The binder covers a mostly helical surface of a Pseudomonas phage tail assembly chaperone-like domain-containing protein, where several arginines lie alongside leucine, isoleucine and glutamine side chains.

Target sequence: MMKALIQDGAVVGFVTGDAMGERLPEGLPVGVGWRFERGVFSAPIDAPLPGVSLLVERAWRDGELAQWLWLRDRHRDQLDLAVDTTLTSEQFSALLIYLQALRDWPQSNAFPDVSARPMPPTFLEQMRMDQ

Starting antibody Fv: VH: QVQLVQSGAEVKKPGASVKVSCKAFGYTFTWYSMHWVRQAPGQGLEWVGWINPFLDSTNYAQKFQGRVTMTRDTSISTAYMELSRLRSDDTAVYYCARSDEDKYYFDIWGQGTMVTVSS VL: DIQMTQSPSSVSASVGDRVTIACRASESIGYSVNWYQQRPGKAPQLLIYAADNLYSGVPSRFSGSGSGTDFTLTINSLQPEDFATYYCQQHFDGQWTFGGGTKLEIK

Here is the predicted structure of the unmutated complex.
């Protein structure tokens, strides 16, 4: 079930699963920048609230971490079991570098400029395309 | 057992440097970030910075930028914090603390290292 | 920089009492708050993470709540071992800021 993330009275992203968020009403096209006040979603009439781009970009970063963390966990499990790893050592190092860059992204002077996002290693983009 | 063991107490003069060590036991050292937190006598906790031991990357609190250096030696599972140009208000207990990369909390702490800066 | 304002700075209470400690962030930080207990002469220990999640092995008399700017730690039915200093800590902006602490003393 998809739910809205609210910060400072505005929709800043969407979550699924057990994460805390506000339930989306049927038939209402709730989007980023909508208002949420006293349990009611309303469409933006004017420009988005100040700071919304920072919150949206942080939510993107969180989603990107969540998409790829299982690869780190699997590799560590495979090492613990002393079985052949699915990722090469080079791929695993590149993954960890990318995950750390994602964690550091909100502290960057370039944040929240989408054009300056950490770049994923090529094999992650290929995995995303093969899905 | 999972634990962090720090080097012993230090007495330093103003203007000197101190290097505190933190040795990790019972877990894979490179899988967790290592943070440093200090506490002046009778005062609260103050975050100094962290190091990622796998990547050898660091992040320092703005107050300490330019005076602190965090390093590690992965062959002996040891993190280090060096603070330079010491002043009397750097007198504190310095803790190392392990952080879970995913949950952003300090679950294992060292015993603390008292650093005293006096003329 | 995000400041964490903790109140009260100290509280005196008896075994069996219920105590609530507050922490306020200078800007909205979602759920990015942890709570630590520090007994005299000891390193801090984690109690609560992500505002309201009880860390493994922590007694159920401890609970956390809040989101955004206002957070609380509640101790139901104080025990002798709970007399300590409590710190909130934010991690929202990559600068790991602690509150000033609340010292809980025996009345």
């Amino acid at each position: 079930m998809m739910k809205a993330l609210i910060q400072d009275g505005a929709v800043v992203g969407f979550v699924t699963g057990d994460a805390m968020g506000e339930r989306l009403p049927e038939g209402l096209p709730v989007g980023v920048g909508w208002r949420f006040e006293r349990g009611v979603f309303s469409a933006p009439i004017d420009a988005p609230l100040p700071g919304v781009s920072l919150l949206v970009e942080r939510a993107w970063r969180d989603g990107e971490l969540a998409q790829w963390l299982w690869l780190r966990d699997r590799h560590r499990d495979q090492l613990d079991l002393a079985v052949d790893t699915t990722l090469t050592s080079e791929q695993f190092s590149a993954l960890l570098i990318y995950l750390q860059a994602l964690r550091d992204w909100p502290q960057s002077n370039a944040f929240p400029d989408v054009s300056a996002r950490p770049m994923p290693p090529t094999f992650l983009e290929q995995m995303r395309m093969d899905q | 057992q999972v634990q962090l063991v720090q080097s012993g107490a230090e007495v330093k003069k103003p203007g000197a440097s101190v290097k505190v060590s933190c040795k990790a036991f019972g877990y894979t050292f490179t899988w967790y970030s290592m943070h440093w937190v200090r506490q002046a006598p009778g005062q609260g906790l103050e975050w100094v910075g962290w190091i990622n031991p796998f990547l050898d990357s660091t992040n320092y609190a703005q107050k300490f930028q330019g005076r602190v250096t965090m390093t590690r030696d992965t062959s002996i599972s040891t993190a280090y914090m060096e603070l330079s140009r010491l002043r009397s208000d750097d007198t504190a207990v310095y803790y190392c603390a392990r952080s879970d990369e995913d949950k952003y909390y300090f679950d294992i702490w060292g015993q603390g290292t008292m650093v005293t800066v006096s003329s | 920089d995000i400041q964490m304002t903790q109140s009260p700075s100290s509280v005196s209470a008896s075994v069996g009492d219920r105590v609530t400690i507050a922490c306020r962030a200078s800007e909205s930080i979602g759920y990015s708050v942890n709570w630590y207990q520090q007994r005299p002469g000891k390193a801090p220990q984690l109690l609560i993470y992500a505002a309201d999640n009880l860390y493994s092995g922590v007694p159920s008399r401890f609970s956390g709540s809040g989101s955004g700017t206002d957070f609380t730690l509640t101790i139901n039915s104080l025990q002798p071992e709970d007399f300590a200093t409590y710190y909130c800590q934010q991690h929202f902006d990559g600068q790991w800021t602690f509150g000033g602490g609340t010292k809980l003393e025996i009345k």

Numbering is sequential along each chain. Binder residues carry a VH or VL label, and unlabelled residues belong to the target. All structures here are computational predictions, and each outcome is calculated from the modelled interface rather than measured.

## Candidate 1: VH 102

VH p.Asp102Met underperforms the starting design in silico by a wide margin. The original CDR-H3 aspartate forms a salt bridge with target Arg72, although it also sits near the like-charged Asp73. With methionine, the antibody cannot be placed reliably, which suggests that the bridge matters more than any repulsion.

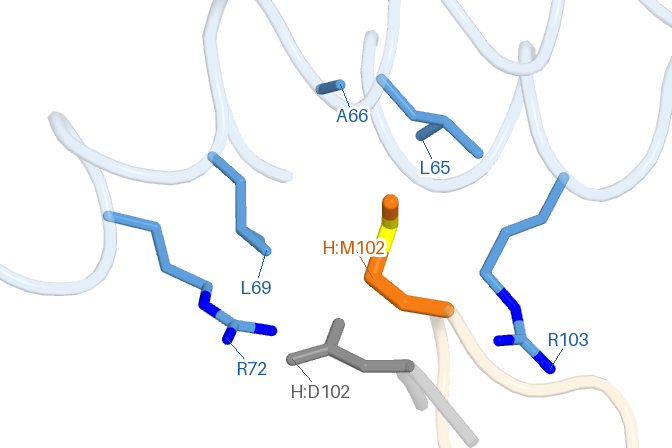
VH p.Asp102Met, with the old side chain gray, the new one orange, and target Leu65, Ala66, Leu69, Arg72 and Arg103 blue. Here and below, any dashes link polar atoms that lie close in one sampled model; the text follows the consensus of the predictions, so the two can differ.

## Candidate 2: VH 55

Predicted affinity decreases sharply with VH p.Leu55Asn. The CDR-H2 leucine rests against target Leu96, Ile97 and Gln100, whereas the variant has no dependable binding arrangement. A small polar amide is probably a poor partner for this largely hydrophobic patch.

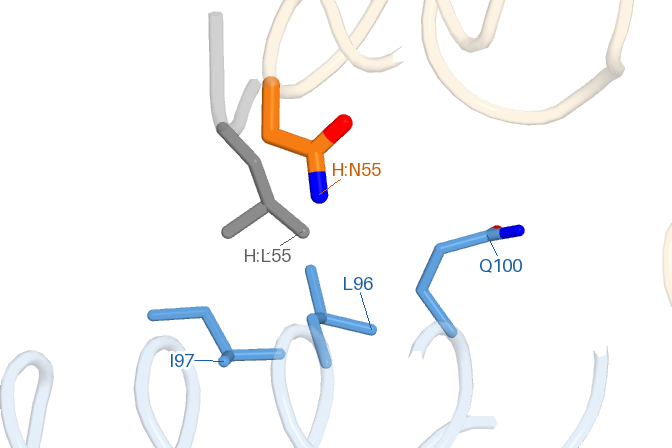
VH p.Leu55Asn beside target Leu96, Ile97 and Gln100.

## Candidate 3: VH 101

VH p.Glu101Gln greatly underperforms in silico. The CDR-H3 glutamate makes salt bridges to target Arg72 and Arg103, and with glutamine the modelled complex becomes uncertain. Since the two side chains are nearly the same shape, the missing charge is the likely cause.

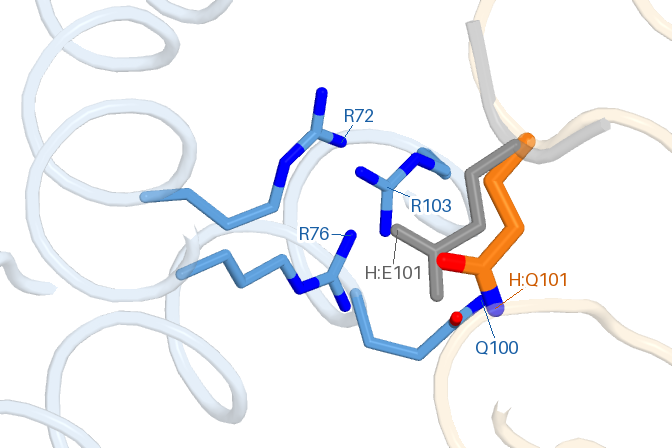
VH p.Glu101Gln, overlaid on the earlier design's pose, with target Arg72, Arg76, Gln100 and Arg103.

## Candidate 4: VH 54

With VH p.Phe54Tyr, predicted affinity increases, and this candidate becomes the current lead. The CDR-H2 ring still lies against target Ser93 and Leu96 and now reaches Phe92. Elsewhere, hydrogen bonds from VH Asn52 to Gln100 and VH Asn59 to Gln107 disappear, as does the packing of VH Leu55 against Gln100. The broader aromatic contact may outweigh these losses.

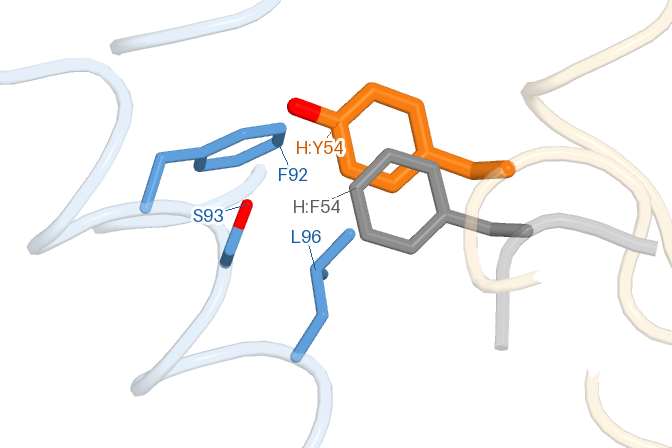
VH p.Phe54Tyr with target Phe92, Ser93 and Leu96.

## Candidate 5: VH 104

VH p.Tyr104Thr underperforms the current lead in silico. The CDR-H3 tyrosine grazes target Leu65 and Arg103, while the shorter threonine holds no lasting contact. VH Asp102 gains a salt bridge to Arg103, but this apparently cannot make up for the ring.

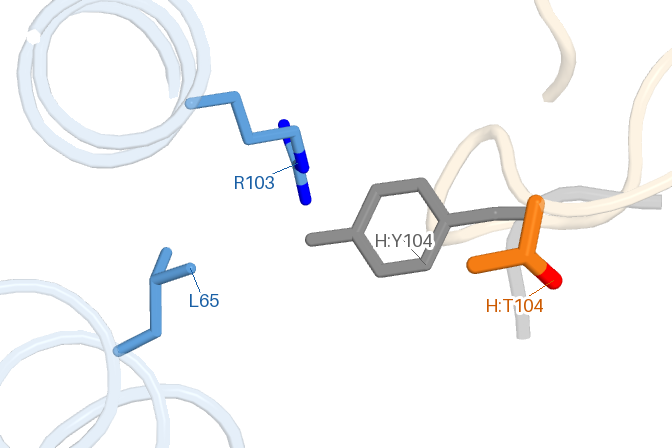
VH p.Tyr104Thr near target Leu65 and Arg103.

## Candidate 6: VH 102

VH p.Asp102Gln brings a large decrease in predicted affinity. Glutamine is polar but cannot reproduce the aspartate's salt bridge to target Arg72, and no trustworthy complex emerges. Polarity alone seems insufficient here.

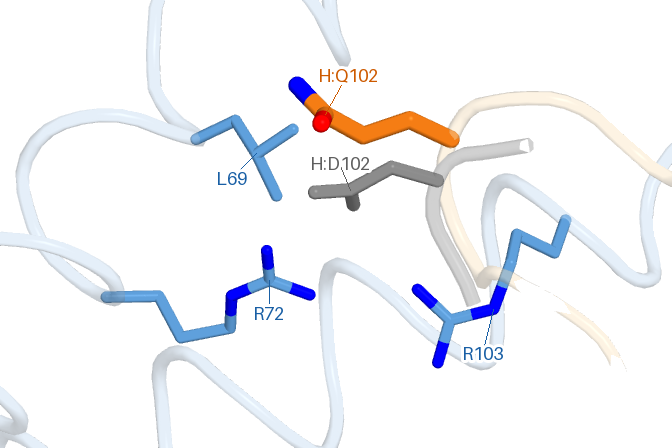
VH p.Asp102Gln with target Leu69, Arg72 and Arg103.

## Candidate 7: VL 93

Predicted affinity decreases with VL p.Asp93Thr. The CDR-L3 aspartate brushes target Gln107, and threonine brushes Arg58 instead. Such faint contacts do not explain the result.

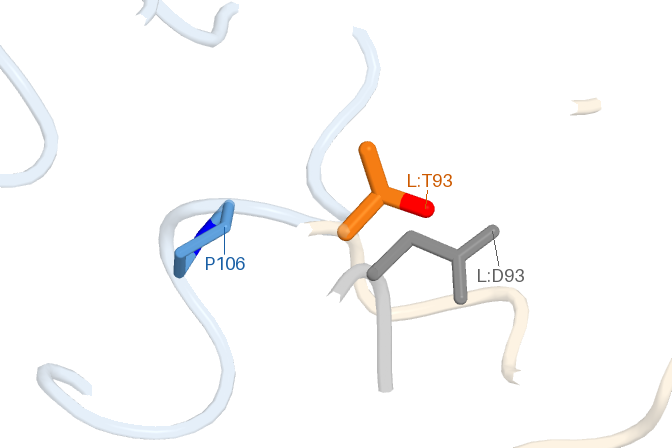
VL p.Asp93Thr beside target Pro106.

## Candidate 8: VH 59, VL 28 and VL 93

Together, VH p.Asn59Gln, VL p.Ser28Met and VL p.Asp93Pro underperform in silico. In CDR-H2, the longer VH Gln59 turns a marginal contact with target Gln107 into a hydrogen bond. In CDR-L1, VL Met28 loses the serine's slight touch on Asp8. VL Pro93 skims Arg58 and Pro106 as well as Gln107. The binder also shifts on the target, and no single change can be blamed.

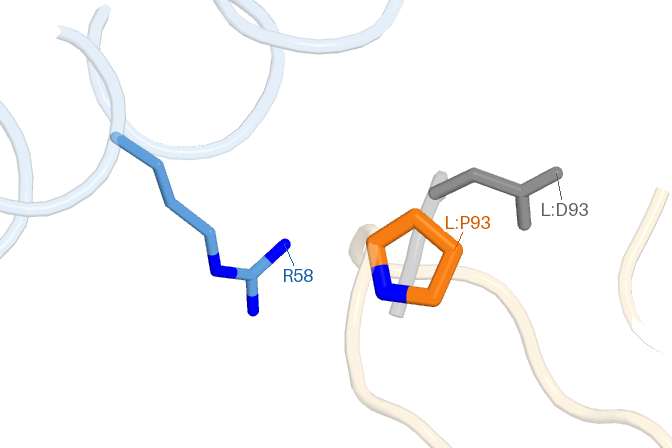
VL p.Asp93Pro beside target Arg58.

## Candidate 9: VL 30

VL p.Gly30Glu outperforms the current lead in silico and is carried forward. The CDR-L1 glycine has no consistent target contact, while glutamate just reaches Leu55 and Arg58. A negative charge near that arginine may help, although no salt bridge is modelled.

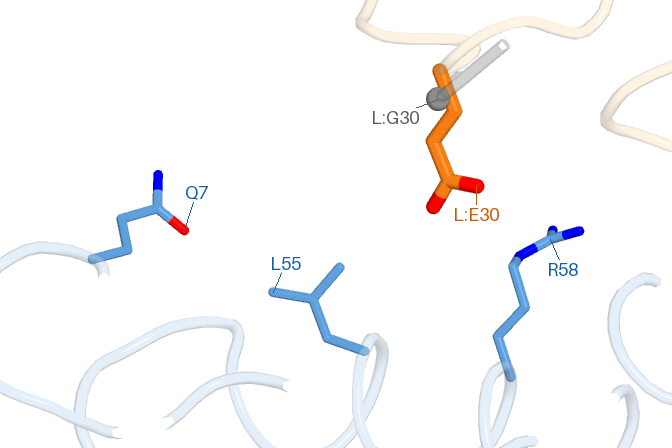
VL p.Gly30Glu with target Gln7, Leu55 and Arg58.

## Candidate 10: VH 102

On the updated lead, VH p.Asp102Met decreases predicted affinity steeply. The charge that pairs with target Arg72 is removed, and the binder's placement is again unreliable. The changes at VH 54 and VL 30 evidently do not cover the loss.

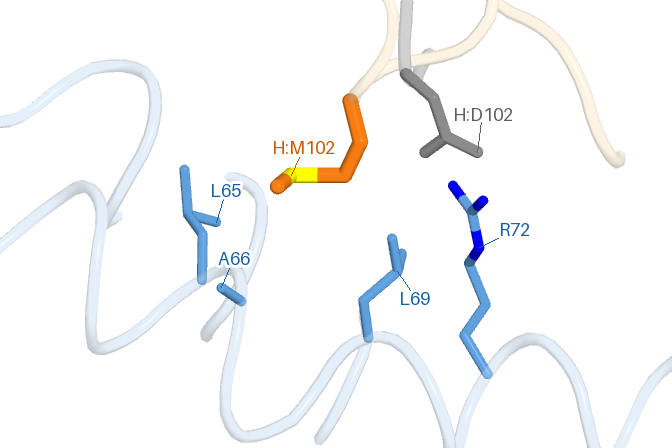
VH p.Asp102Met among target Leu65, Ala66, Leu69 and Arg72.

## Candidate 11: VH 103

The candidate carrying VH p.Lys103Ala underperforms in silico. Neither side chain steadily touches the target, but VH Glu101 loses a salt bridge to Arg76 that it makes in the current lead. The lysine may act indirectly, by helping to position CDR-H3.

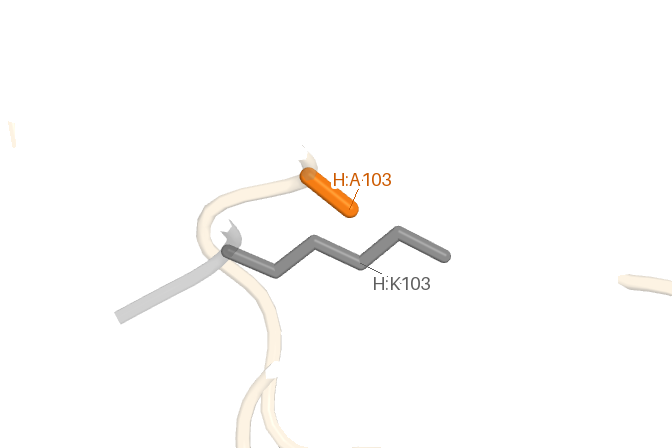
VH p.Lys103Ala, with no target residue close enough to be drawn.

## Candidate 12: VH 101

VH p.Glu101Phe underperforms heavily in silico. In the current lead, the glutamate bridges target Arg72, Arg76 and Arg103 and has a backbone hydrogen bond with Arg103. Phenylalanine leaves the binding mode unresolved, plausibly because a bulky neutral ring cannot balance this cluster of positive charges.

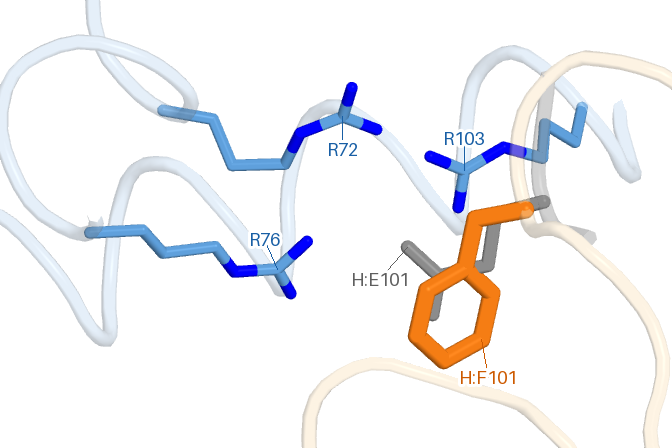
VH p.Glu101Phe, overlaid on the earlier design's pose, with target Arg72, Arg76 and Arg103.

## Candidate 13: VL 92

With VL p.Phe92Leu, predicted affinity decreases greatly. Leucine at this CDR-L3 position still contacts target Arg58 but loses the backbone hydrogen bond with it, and VL Glu30 now sits near the like-charged Asp62. A flat ring may hold the arginine in place better than a branched side chain does.

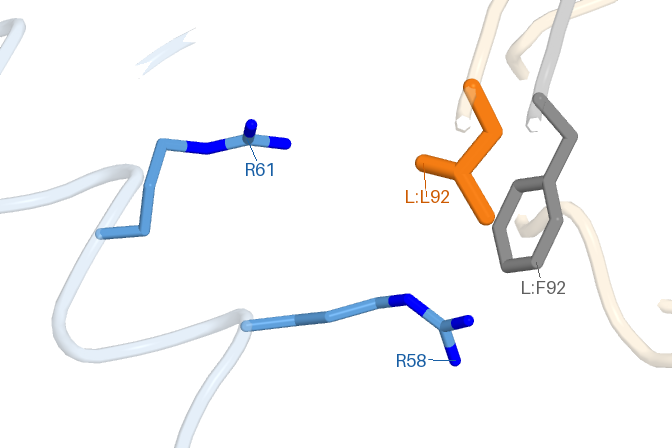
VL p.Phe92Leu with target Arg58 and Arg61.

## Candidate 14: VH 55, VH 101 and VL 92

The combination of VH p.Leu55Ile, VH p.Glu101Asp and VL p.Phe92Tyr increases predicted affinity, and all three enter the current lead. VH Ile55 keeps target Leu96 and Ile97 and adds Gln100. The shorter VH Asp101 lies against Arg103 and retains that salt bridge, but gives up the backbone hydrogen bond and the bridges to Arg72 and Arg76. VL Tyr92 preserves the phenylalanine's contacts with Arg58 and adds another hydrogen bond to it.

Elsewhere, VH Asn52 and VH Asn59 regain their hydrogen bonds to Gln100 and Gln107, while VH Tyr54 loses one to Ser93. Each change conserves its position's chemistry, and their separate contributions are unknown.

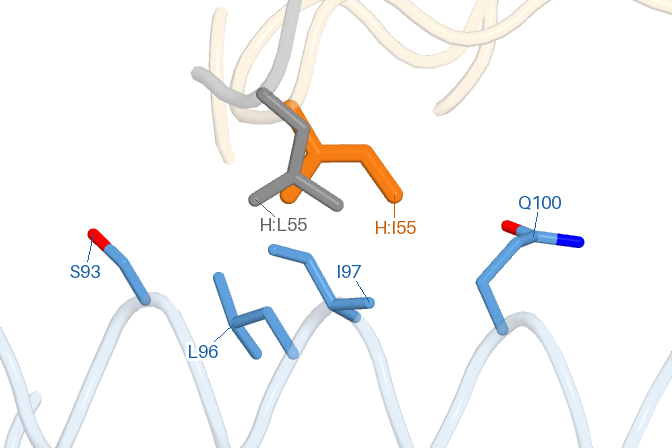
VH p.Leu55Ile with target Ser93, Leu96, Ile97 and Gln100.

## Candidate 15: VH 102

In this background, VH p.Asp102Met underperforms in silico, though less severely than before. Methionine trades the salt bridge with target Arg72 for packing against Leu65 and Leu69. VH Asp101 picks up Arg72, and VH Trp31 gains a backbone hydrogen bond with Arg76, both of which may soften the loss.

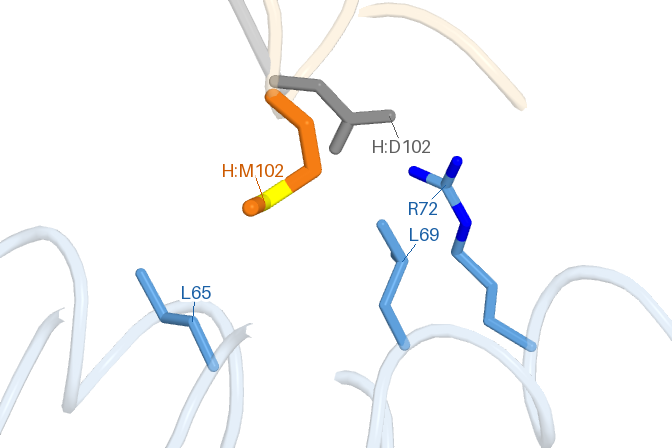
VH p.Asp102Met beside target Leu65, Leu69 and Arg72.

## Candidate 16: VH 54

The reversion VH p.Tyr54Phe leaves predicted affinity essentially unchanged, and the current lead keeps tyrosine. Both rings contact target Phe92, Ser93 and Leu96, so the hydroxyl appears dispensable in this background.

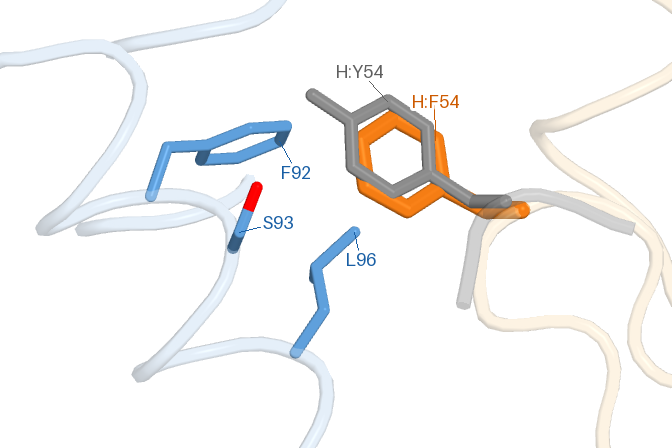
VH p.Tyr54Phe with target Phe92, Ser93 and Leu96.

## Candidate 17: VH 102, VL 32 and VL 96

When VH p.Asp102Met is combined with VL p.Ser32Asp and VL p.Trp96Tyr, predicted affinity decreases. Methionine again exchanges the bridge to target Arg72 for contact with Leu65 and Leu69. VL 32 in CDR-L1 has no stable target contact before or after, while VL Tyr96 in CDR-L3 gains a glancing one with Arg103. VH Trp31 adds a backbone hydrogen bond with Arg76, and VH Asn59 loses its bond to Gln107. Methionine alone is already unfavorable in candidate 15, but the effect of each VL change is not isolated.

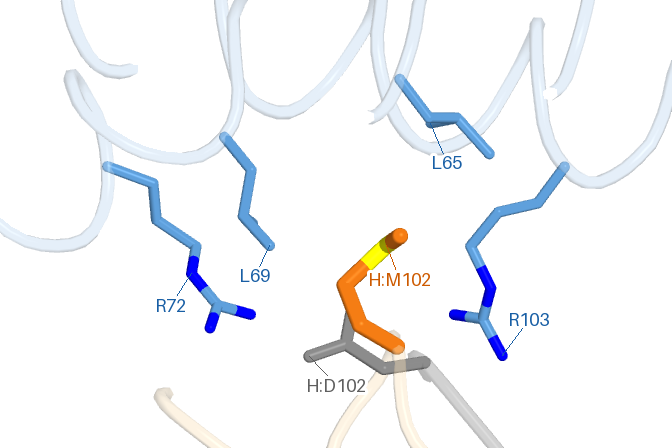
VH p.Asp102Met with target Leu65, Leu69, Arg72 and Arg103.

## The resulting design

Candidate 14 is the best overall: VH: QVQLVQSGAEVKKPGASVKVSCKAFGYTFTWYSMHWVRQAPGQGLEWVGWINPYIDSTNYAQKFQGRVTMTRDTSISTAYMELSRLRSDDTAVYYCARSDDDKYYFDIWGQGTMVTVSS VL: DIQMTQSPSSVSASVGDRVTIACRASESIEYSVNWYQQRPGKAPQLLIYAADNLYSGVPSRFSGSGSGTDFTLTINSLQPEDFATYYCQQHYDGQWTFGGGTKLEIK

It carries VH p.Phe54Tyr, VH p.Leu55Ile, VH p.Glu101Asp, VL p.Gly30Glu and VL p.Phe92Tyr. It far outperforms the starting design in silico, and its interface is predicted with confidence.

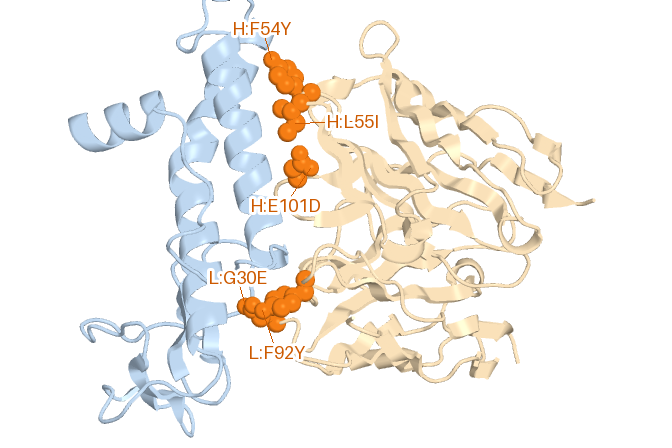
The whole final complex, with the target pale blue, the binder pale orange, and side chains that differ from the start as orange spheres.

Against this target, the predictions favor acidic side chains at VH 101 and VH 102, facing Arg103 and Arg72. They favor an aromatic ring at VH 54 against Phe92, Ser93 and Leu96, an aliphatic residue at VH 55 against Leu96 and Ile97, and another aromatic ring at VL 92 against Arg58. Glutamate at VL 30 helps at the periphery. In the final model, VH Trp31 rests on Arg76, VH Trp50 on Gln100 and VH Tyr104 on Arg103, while VH Asn52 and VH Asn59 hydrogen-bond to Gln100 and Gln107.

The predictions disfavor neutralizing VH 101 or VH 102, placing a small polar residue at VH 55, or removing the ring at VL 92. They also argue for care with VH Lys103, VH Tyr104 and VL Asp93, where replacements lower predicted affinity even when the original residue has little or no direct contact with the target.